The target is a DUF2946 domain-containing protein from Betaproteobacteria.

Target sequence: MDEIVARSLAKWPNVPAVYGWLALDRRGNWLIKGERIGNSALREFIARNYEADAHGRWYFQNGPQRVYVRLAYTPLVVHYAGEALFDHCERRFLPRGAFQDDEGSVLLVGEPAVALLDDRDLARYAELAAHPLHVIPRAEVAKRFGFVADPEPNP

Starting binder, a nanobody numbered sequentially along its chain: QVQLVESGGGLVQPGGSLRLSCVDSRSISIISQGNWYRQAPGKERELVAALFLFGSTRYADSVKGRFTISRDNAKNTVYLQMRDLKPEDTAVYYCNLRNVDTDEPSPWGQGTQVTVSS

Backbone model:
């Protein structure tokens, strides 16, 4: 079979999207039905295929299968490695702004989306950034930054 | 390079059962998508069944309820369990696999012949 036909046959039209299986916690861990994924190849596969739709819903794209992610908070979670920040998909994160929510969490603005600083790195952040942050109520964060924490089948 | 082998075909009477296997000789990994196709003489190759992650499966209407696709990641194998076989299921069956390590579909194998006749 030629490559054009093979690519066409490999795409099932209207593969139903999956909800309620995949989640992202506040420390950047991928969870399947509440349990951390132990297999590193699967975690890496999810991480490199993680993106958002035009409505701010984040999903893992497995070929024709779209798997929506329930977010504990933000679409990205970042941590320090030395003085550099990396997101939960192991990509370098370059912050261009920062906020604090009313629960004491640090939110970093960058590409491709707003990120939550891993709570274990709050002390490190305070050492590196010595001035007060503007406070945003937690309830306003999703709307302010344009994401949906809990995508549902009938958006 | 990649060695994908379909097996388990044969001659069977209507109402019979067969289990097809699709083995990819690449490194053992989690199968992210497995597909079965079939092609009858003079017809176009058609998708018969697919499996994805998280329990998702799809079937062509003509085989729904009779065929079941499954996987065994430890053996890098996808199966097609065919029950209540009918003459119109006669075809060469082909598979392809994609796993989480390579993110590339396997090349086509030679297929396995299923013949349903009385």
């Amino acid at each position: 079979m030629d490559e054009i036909v093979a690519r066409s046959l490999a795409k099932w039209p209207n593969v139903p999207a999956v909800y309620g299986w995949l989640a992202l916690d506040r420390r950047g861990n991928w969870l399947i039905k509440g349990e951390r994924i132990g297999n590193s190849a699967l975690r890496e596969f999810i991480a490199r295929n993680y993106e958002a739709d035009a409505h701010g819903r984040w999903y893992f794209q497995n070929g024709p299968q779209r798997v929506y992610v329930r977010l504990a908070y933000t679409p990205l979670v970042v941590h320090y490695a030395g003085e550099a920040l990396f997101d939960h998909c192991e990509r370098r994160f370059l912050p261009r702004g920062a906020f604090q929510d009313d629960e004491g969490s640090v939110l970093l603005v960058g590409e491709p989306a707003v990120a939550l600083l891993d709570d274990r790195d709050l002390a490190r952040y305070a050492e590196l950034a010595a001035h007060p942050l503007h406070v945003i109520p937690r309830a306003e964060v999703a709307k302010r930054f344009g994401f949906v924490a809990d995508p549902e089948p009938n958006p | 390079q990649v060695q994908l082998v379909e097996s388990g075909g044969g001659l069977v009477q209507p109402g019979g059962s067969l289990r097809l296997s699709c083995v990819d000789s690449r490194s053992i990994s989690i199968i992210s998508q497995g597909n079965w196709y079939r092609q009858a003489p003079g017809k176009e190759r058609e998708l018969v069944a697919a499996l994805f992650l998280f329990g998702s499966t799809r079937y062509a209407d003509s085989v729904k309820g009779r065929f079941t696709i499954s996987r065994d990641n430890a053996k890098n194998t996808v199966y097609l369990q065919m029950r209540d076989l009918k003459p119109e299921d006669t075809a060469v069956y082909y598979c392809n696999l994609r796993n989480v390590d390579t993110d590339e579909p396997s090349p086509w194998g030679q297929g396995t012949q299923v013949t349903v006749s009385s």

Every structure and every effect on binding here is predicted by computation rather than measured.

In what direction, if any, does R58P move predicted binding? Sharply downward. In the binder's CDR2, Arg58 lies against the target's Trp12 and Pro16 and hydrogen-bonds to its Asn14 backbone. Proline keeps only Trp12, and nearby contacts shift: binder Leu53 and Ser56 lose their hydrogen bonds to target Gln65, while binder Phe54 gains one. Proline's constrained backbone may be distorting this stretch.

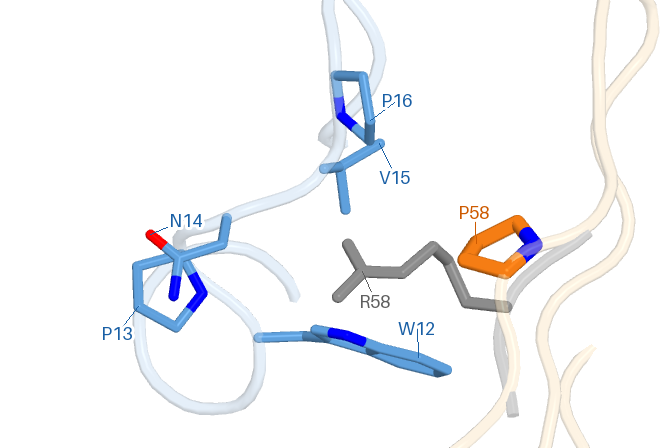
R58P, with the old side chain gray, the new one orange, and target residues Trp12 through Pro16 blue. Throughout, dashed lines are the polar contacts of just the one model drawn; some don't hold up in repeat predictions, and the text doesn't count them.

Is the A50I/L53Q/R58Q mutant predicted to bind better than the starting design? No, far more poorly. Originally these CDR2 positions touch the target's Trp12, Pro16, Phe60 and Asn62, but the mutant cannot be placed reliably. Crowding at position 50 or lost hydrophobic contact at 53 could contribute, though the changes cannot be separated.

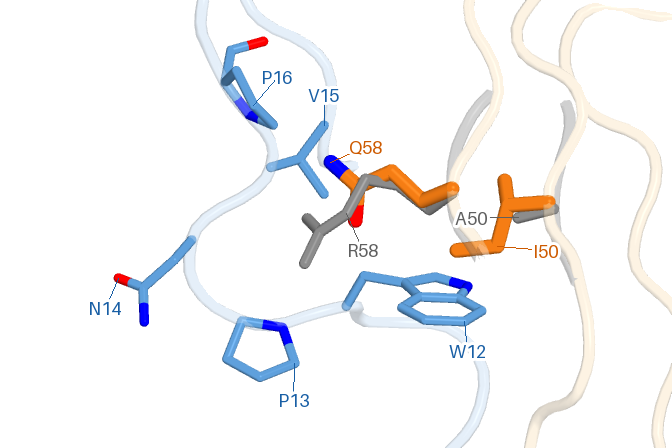
R58Q and A50I laid onto the earlier design's pose, beside target residues Trp12 through Pro16.

Does S56Q/R98K compromise predicted binding? Yes, it weakens it. Binder Gln56 keeps serine's hydrogen bond to target Gln65 and reaches Val18, while position 98 in CDR3 stays marginal. Elsewhere, binder Glu44 gains a salt bridge to target Arg7, but binder Leu53 loses its contact with target Asn62 and its backbone hydrogen bond to Gln65. Those losses may outweigh the gains.

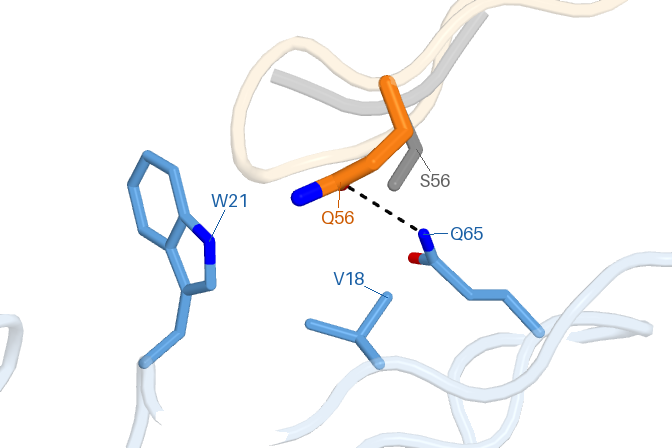
S56Q with target Val18, Trp21 and Gln65.

Does S56G improve or worsen modelled binding? It worsens it greatly, leaving no dependable binding pose. Glycine removes the hydroxyl that binder Ser56 offers to target Gln65 and makes the backbone more flexible. Either effect could unsettle CDR2.

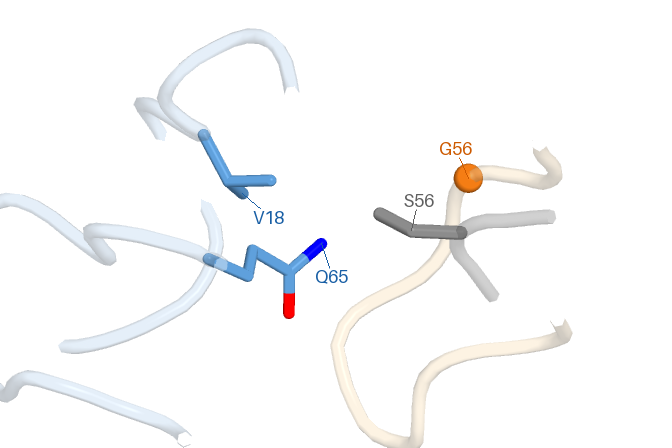
S56G with target Val18 and Gln65.

Which way, if at all, does L53F/D103G move predicted binding? Far downward. Beforehand, binder Leu53 rests on target Phe60 and Asn62, and Asp103 in CDR3 rests on the target's helical Phe45. The mutant's placement is uncertain, so contacts cannot show whether the bulkier ring, the lost side chain or both are responsible.

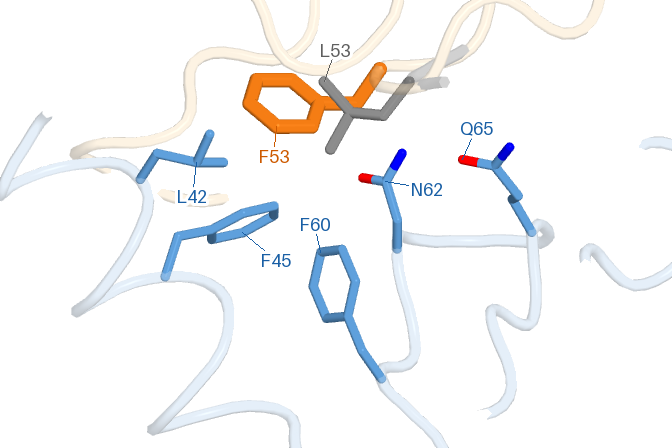
L53F laid onto the earlier design's pose, with target Leu42, Phe45, Phe60, Asn62 and Gln65.

Is the R58V mutant expected to bind better than the starting design? Yes, and it becomes the best design so far. Valine stays against target Trp12 while giving up Pro16 and the Asn14 hydrogen bond, and binder Pro105 picks up target Ile4. Proline at 58 sheds the same arginine contacts, so their loss alone cannot explain its result. Valine probably supplies a compact hydrophobic neighbour for Trp12 while suiting an extended backbone.

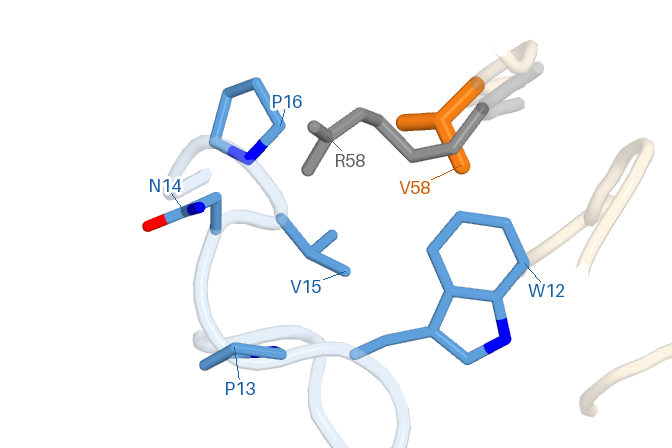
R58V with target residues Trp12 through Pro16.

Does Q33E/P105F compromise predicted binding relative to the best design so far? No, it is an improvement, and both changes are kept. In CDR1, Glu33 only grazes target Pro64, which glutamine touches more fully. In CDR3, Phe105 loses proline's contact with target Ile4 and finds no lasting partner. Meanwhile, binder Arg98 gains a hydrogen bond to target Asn62, and binder Asp103 regains target Phe45. The benefit may be indirect, through the positioning of CDR3, and neither change can be credited alone.

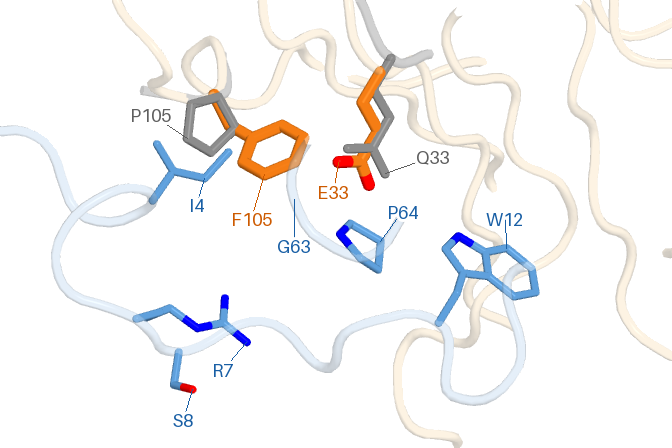
Q33E and P105F with target Ile4, Arg7, Ser8, Trp12, Gly63 and Pro64.

Does F54L improve or worsen computed binding? It worsens it. Phe54 in CDR2 sits in a hydrophobic patch formed by the target's Val18, Trp21, Ile32, Phe60 and Val67. Leucine reaches only Trp21 and Ile32. It is also hydrophobic, so the size and flat shape of the ring appear to matter.

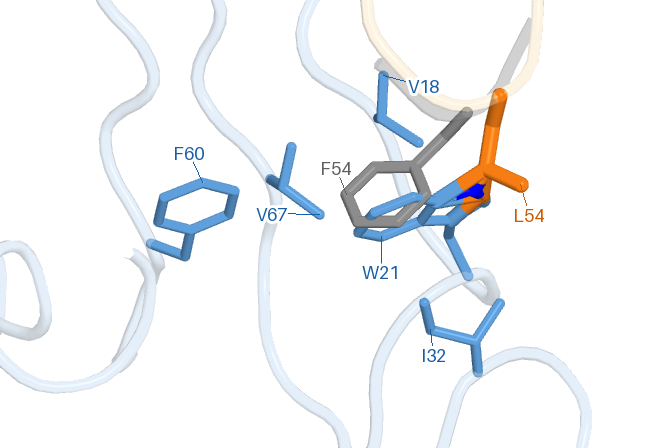
F54L with target Val18, Trp21, Ile32, Phe60 and Val67.

In what direction, if any, does S32A/G55E/S56T move predicted binding? Upward, and all three changes carry forward. Like serine, Ala32 in CDR1 touches target Phe45 and hydrogen-bonds through its backbone to Asn62. Binder Glu55 leans on target Trp21, where glycine has no consistent contact. Binder Thr56 retains the hydrogen bond to target Gln65 and adds contact with Pro16, plausibly through its extra methyl group. The added packing may explain the gain, but no change is tested alone.

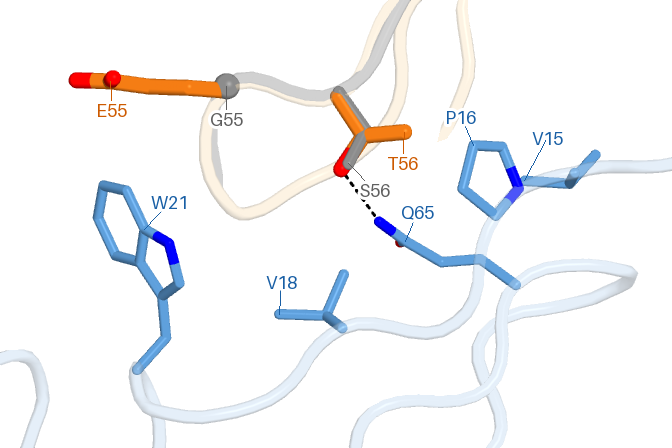
S56T and G55E with target Val15, Pro16, Val18, Trp21 and Gln65.

Is the F52E/D103S mutant predicted to bind better than the best design so far? No, more poorly. Phe52 in CDR2 touches target Val15, Pro64 and Gln65. Glutamate loses Pro64, and binder Ser103 loses aspartate's contact with target Phe45. Binder Glu33 and Asn35 gain contacts with target Pro64 and Trp12, respectively, apparently without compensating. A charge beside largely nonpolar surface could be costly, as could the loss at 103.

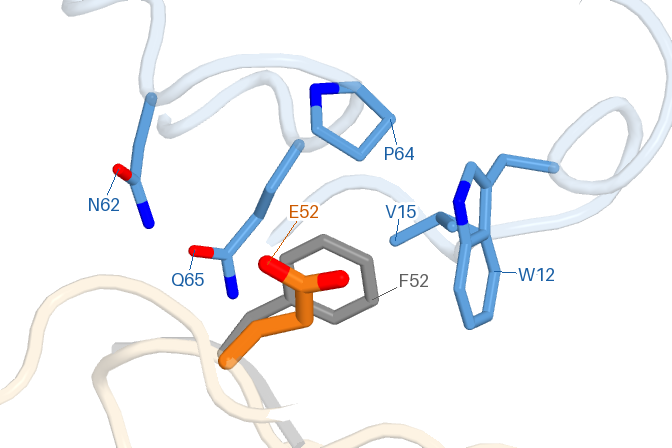
F52E with target Trp12, Val15, Asn62, Pro64 and Gln65.

Does Y59T compromise modelled binding? No, it roughly matches the best design so far, which stays as it is. Both tyrosine and threonine at this CDR2 position merely brush target Trp12, suggesting that the ring contributes little to the interface.

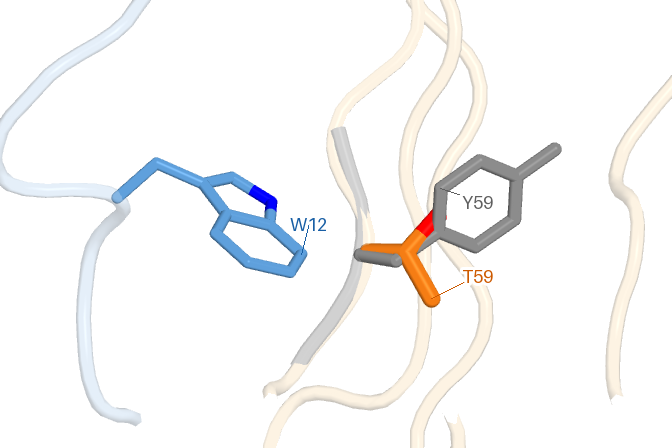
Y59T with target Trp12.

Does F52A improve or worsen predicted binding? It worsens it. Binder Ala52 touches target Trp12 and Gln65 but no longer reaches Val15 or Pro64, although binder Glu33 picks up the latter. Alanine introduces no charge, so losing the ring seems costly in itself, which also fits the mutant containing Glu52.

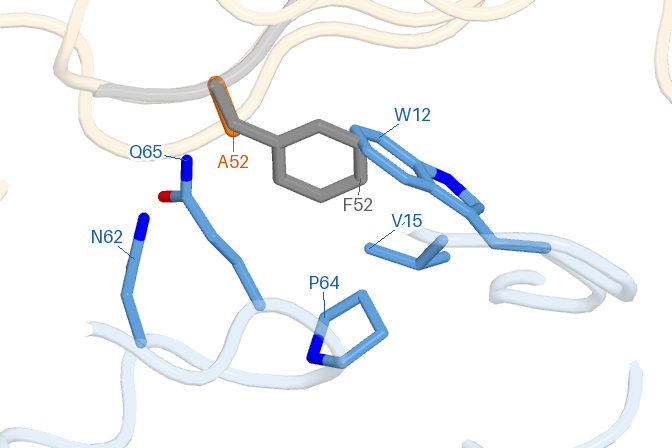
F52A with target Trp12, Val15, Asn62, Pro64 and Gln65.

Which way, if at all, does I30V/L53F/F54I move computed binding? Steeply downward. Ile30 in CDR1 lies against target Asn39 and Leu42, whereas the shorter valine just skims Asn39. Binder Phe53 adds target Ile32 and Leu42, but binder Ile54 keeps only Trp21 and Val67 of the target's hydrophobic patch. Binder Thr56 also loses target Pro16. A ring at 53 apparently cannot offset these losses, though each change's share is unknown.

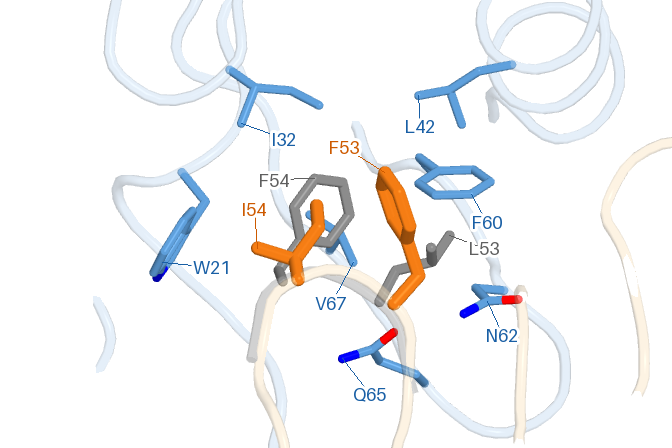
F54I and L53F with target Trp21, Ile32, Leu42, Phe60, Asn62, Gln65 and Val67.

Is the A32H/T56I mutant expected to bind better than the best design so far? No, much more poorly. Binder His32 still touches target Phe45 but loses the backbone hydrogen bond to Asn62, perhaps because its bulk displaces CDR1. Binder Ile56, lacking a hydroxyl, loses the bond to target Gln65 and trades Pro16 for Val18. Either missing hydrogen bond could matter.

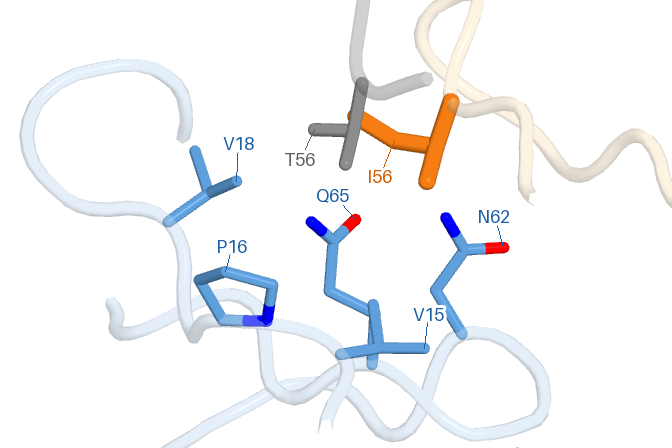
T56I with target Val15, Pro16, Val18, Asn62 and Gln65.

Does S106Q compromise predicted binding? No, it is about level, and the change is not kept. Neither serine nor glutamine at this CDR3 position makes sustained contact with the target, which probably explains the indifference.

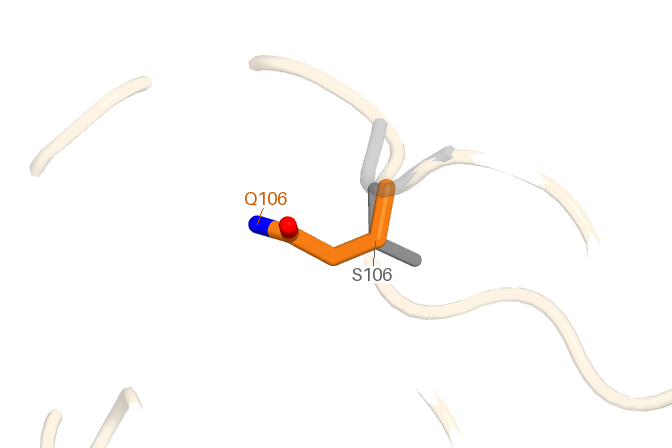
S106Q, with no target residue close enough to be drawn.

The best design overall carries S32A/Q33E/G55E/S56T/R58V/P105F. It is predicted to bind far better than the starting nanobody, with a confidently modelled interface.

Final sequence: QVQLVESGGGLVQPGGSLRLSCVDSRSISIIAEGNWYRQAPGKERELVAALFLFETTVYADSVKGRFTISRDNAKNTVYLQMRDLKPEDTAVYYCNLRNVDTDEFSPWGQGTQVTVSS

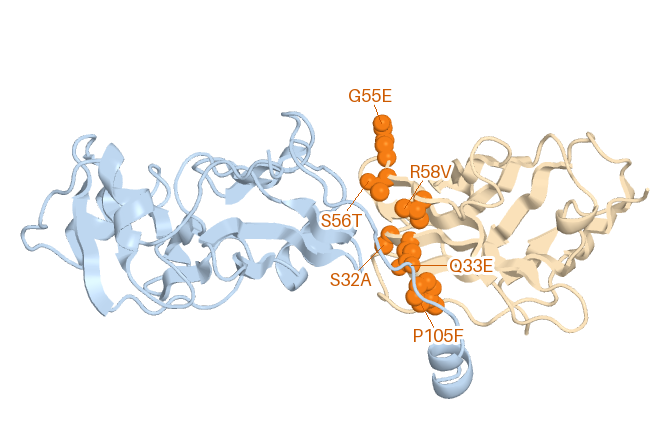
The whole final complex, with the target pale blue, the binder pale orange, and side chains that differ from the start as orange spheres.

Against this target, the predictions favor a CDR2 with a hydrophobic centre: phenylalanine at 52 against target Val15 and Pro64, leucine at 53 against Phe60, and phenylalanine at 54 filling the patch around Trp21, Ile32 and Val67. They also favor valine at binder position 58 beside target Trp12, a small hydroxyl-bearing side chain at 56 to hydrogen-bond with target Gln65, and a small residue at 32 whose backbone can bond to target Asn62. The binder's Ala32, Glu33, Glu55, Thr56 and Phe105 are supported only as parts of combined changes.

Around that centre, the modelled interface uses binder Ile30, Val100 and Asp103 to cover the target helix bearing Leu42 and Phe45. Binder Asn35 and Arg98 hydrogen-bond to target Trp12 and Asn62, respectively, and framework residues Tyr37, Arg45, Leu47 and Trp108 meet the target loop around Leu9 and Trp12. Binder positions 59 and 106 tolerate the changes tried.

The predictions disfavor removing the binder's rings at 52 or 54, and placing glycine at 56 or proline at 58. Less certainly, because the evidence comes from combined changes, they also disfavor bulk at 32 or 56, shortening Ile30, and replacing Leu53 or Asp103.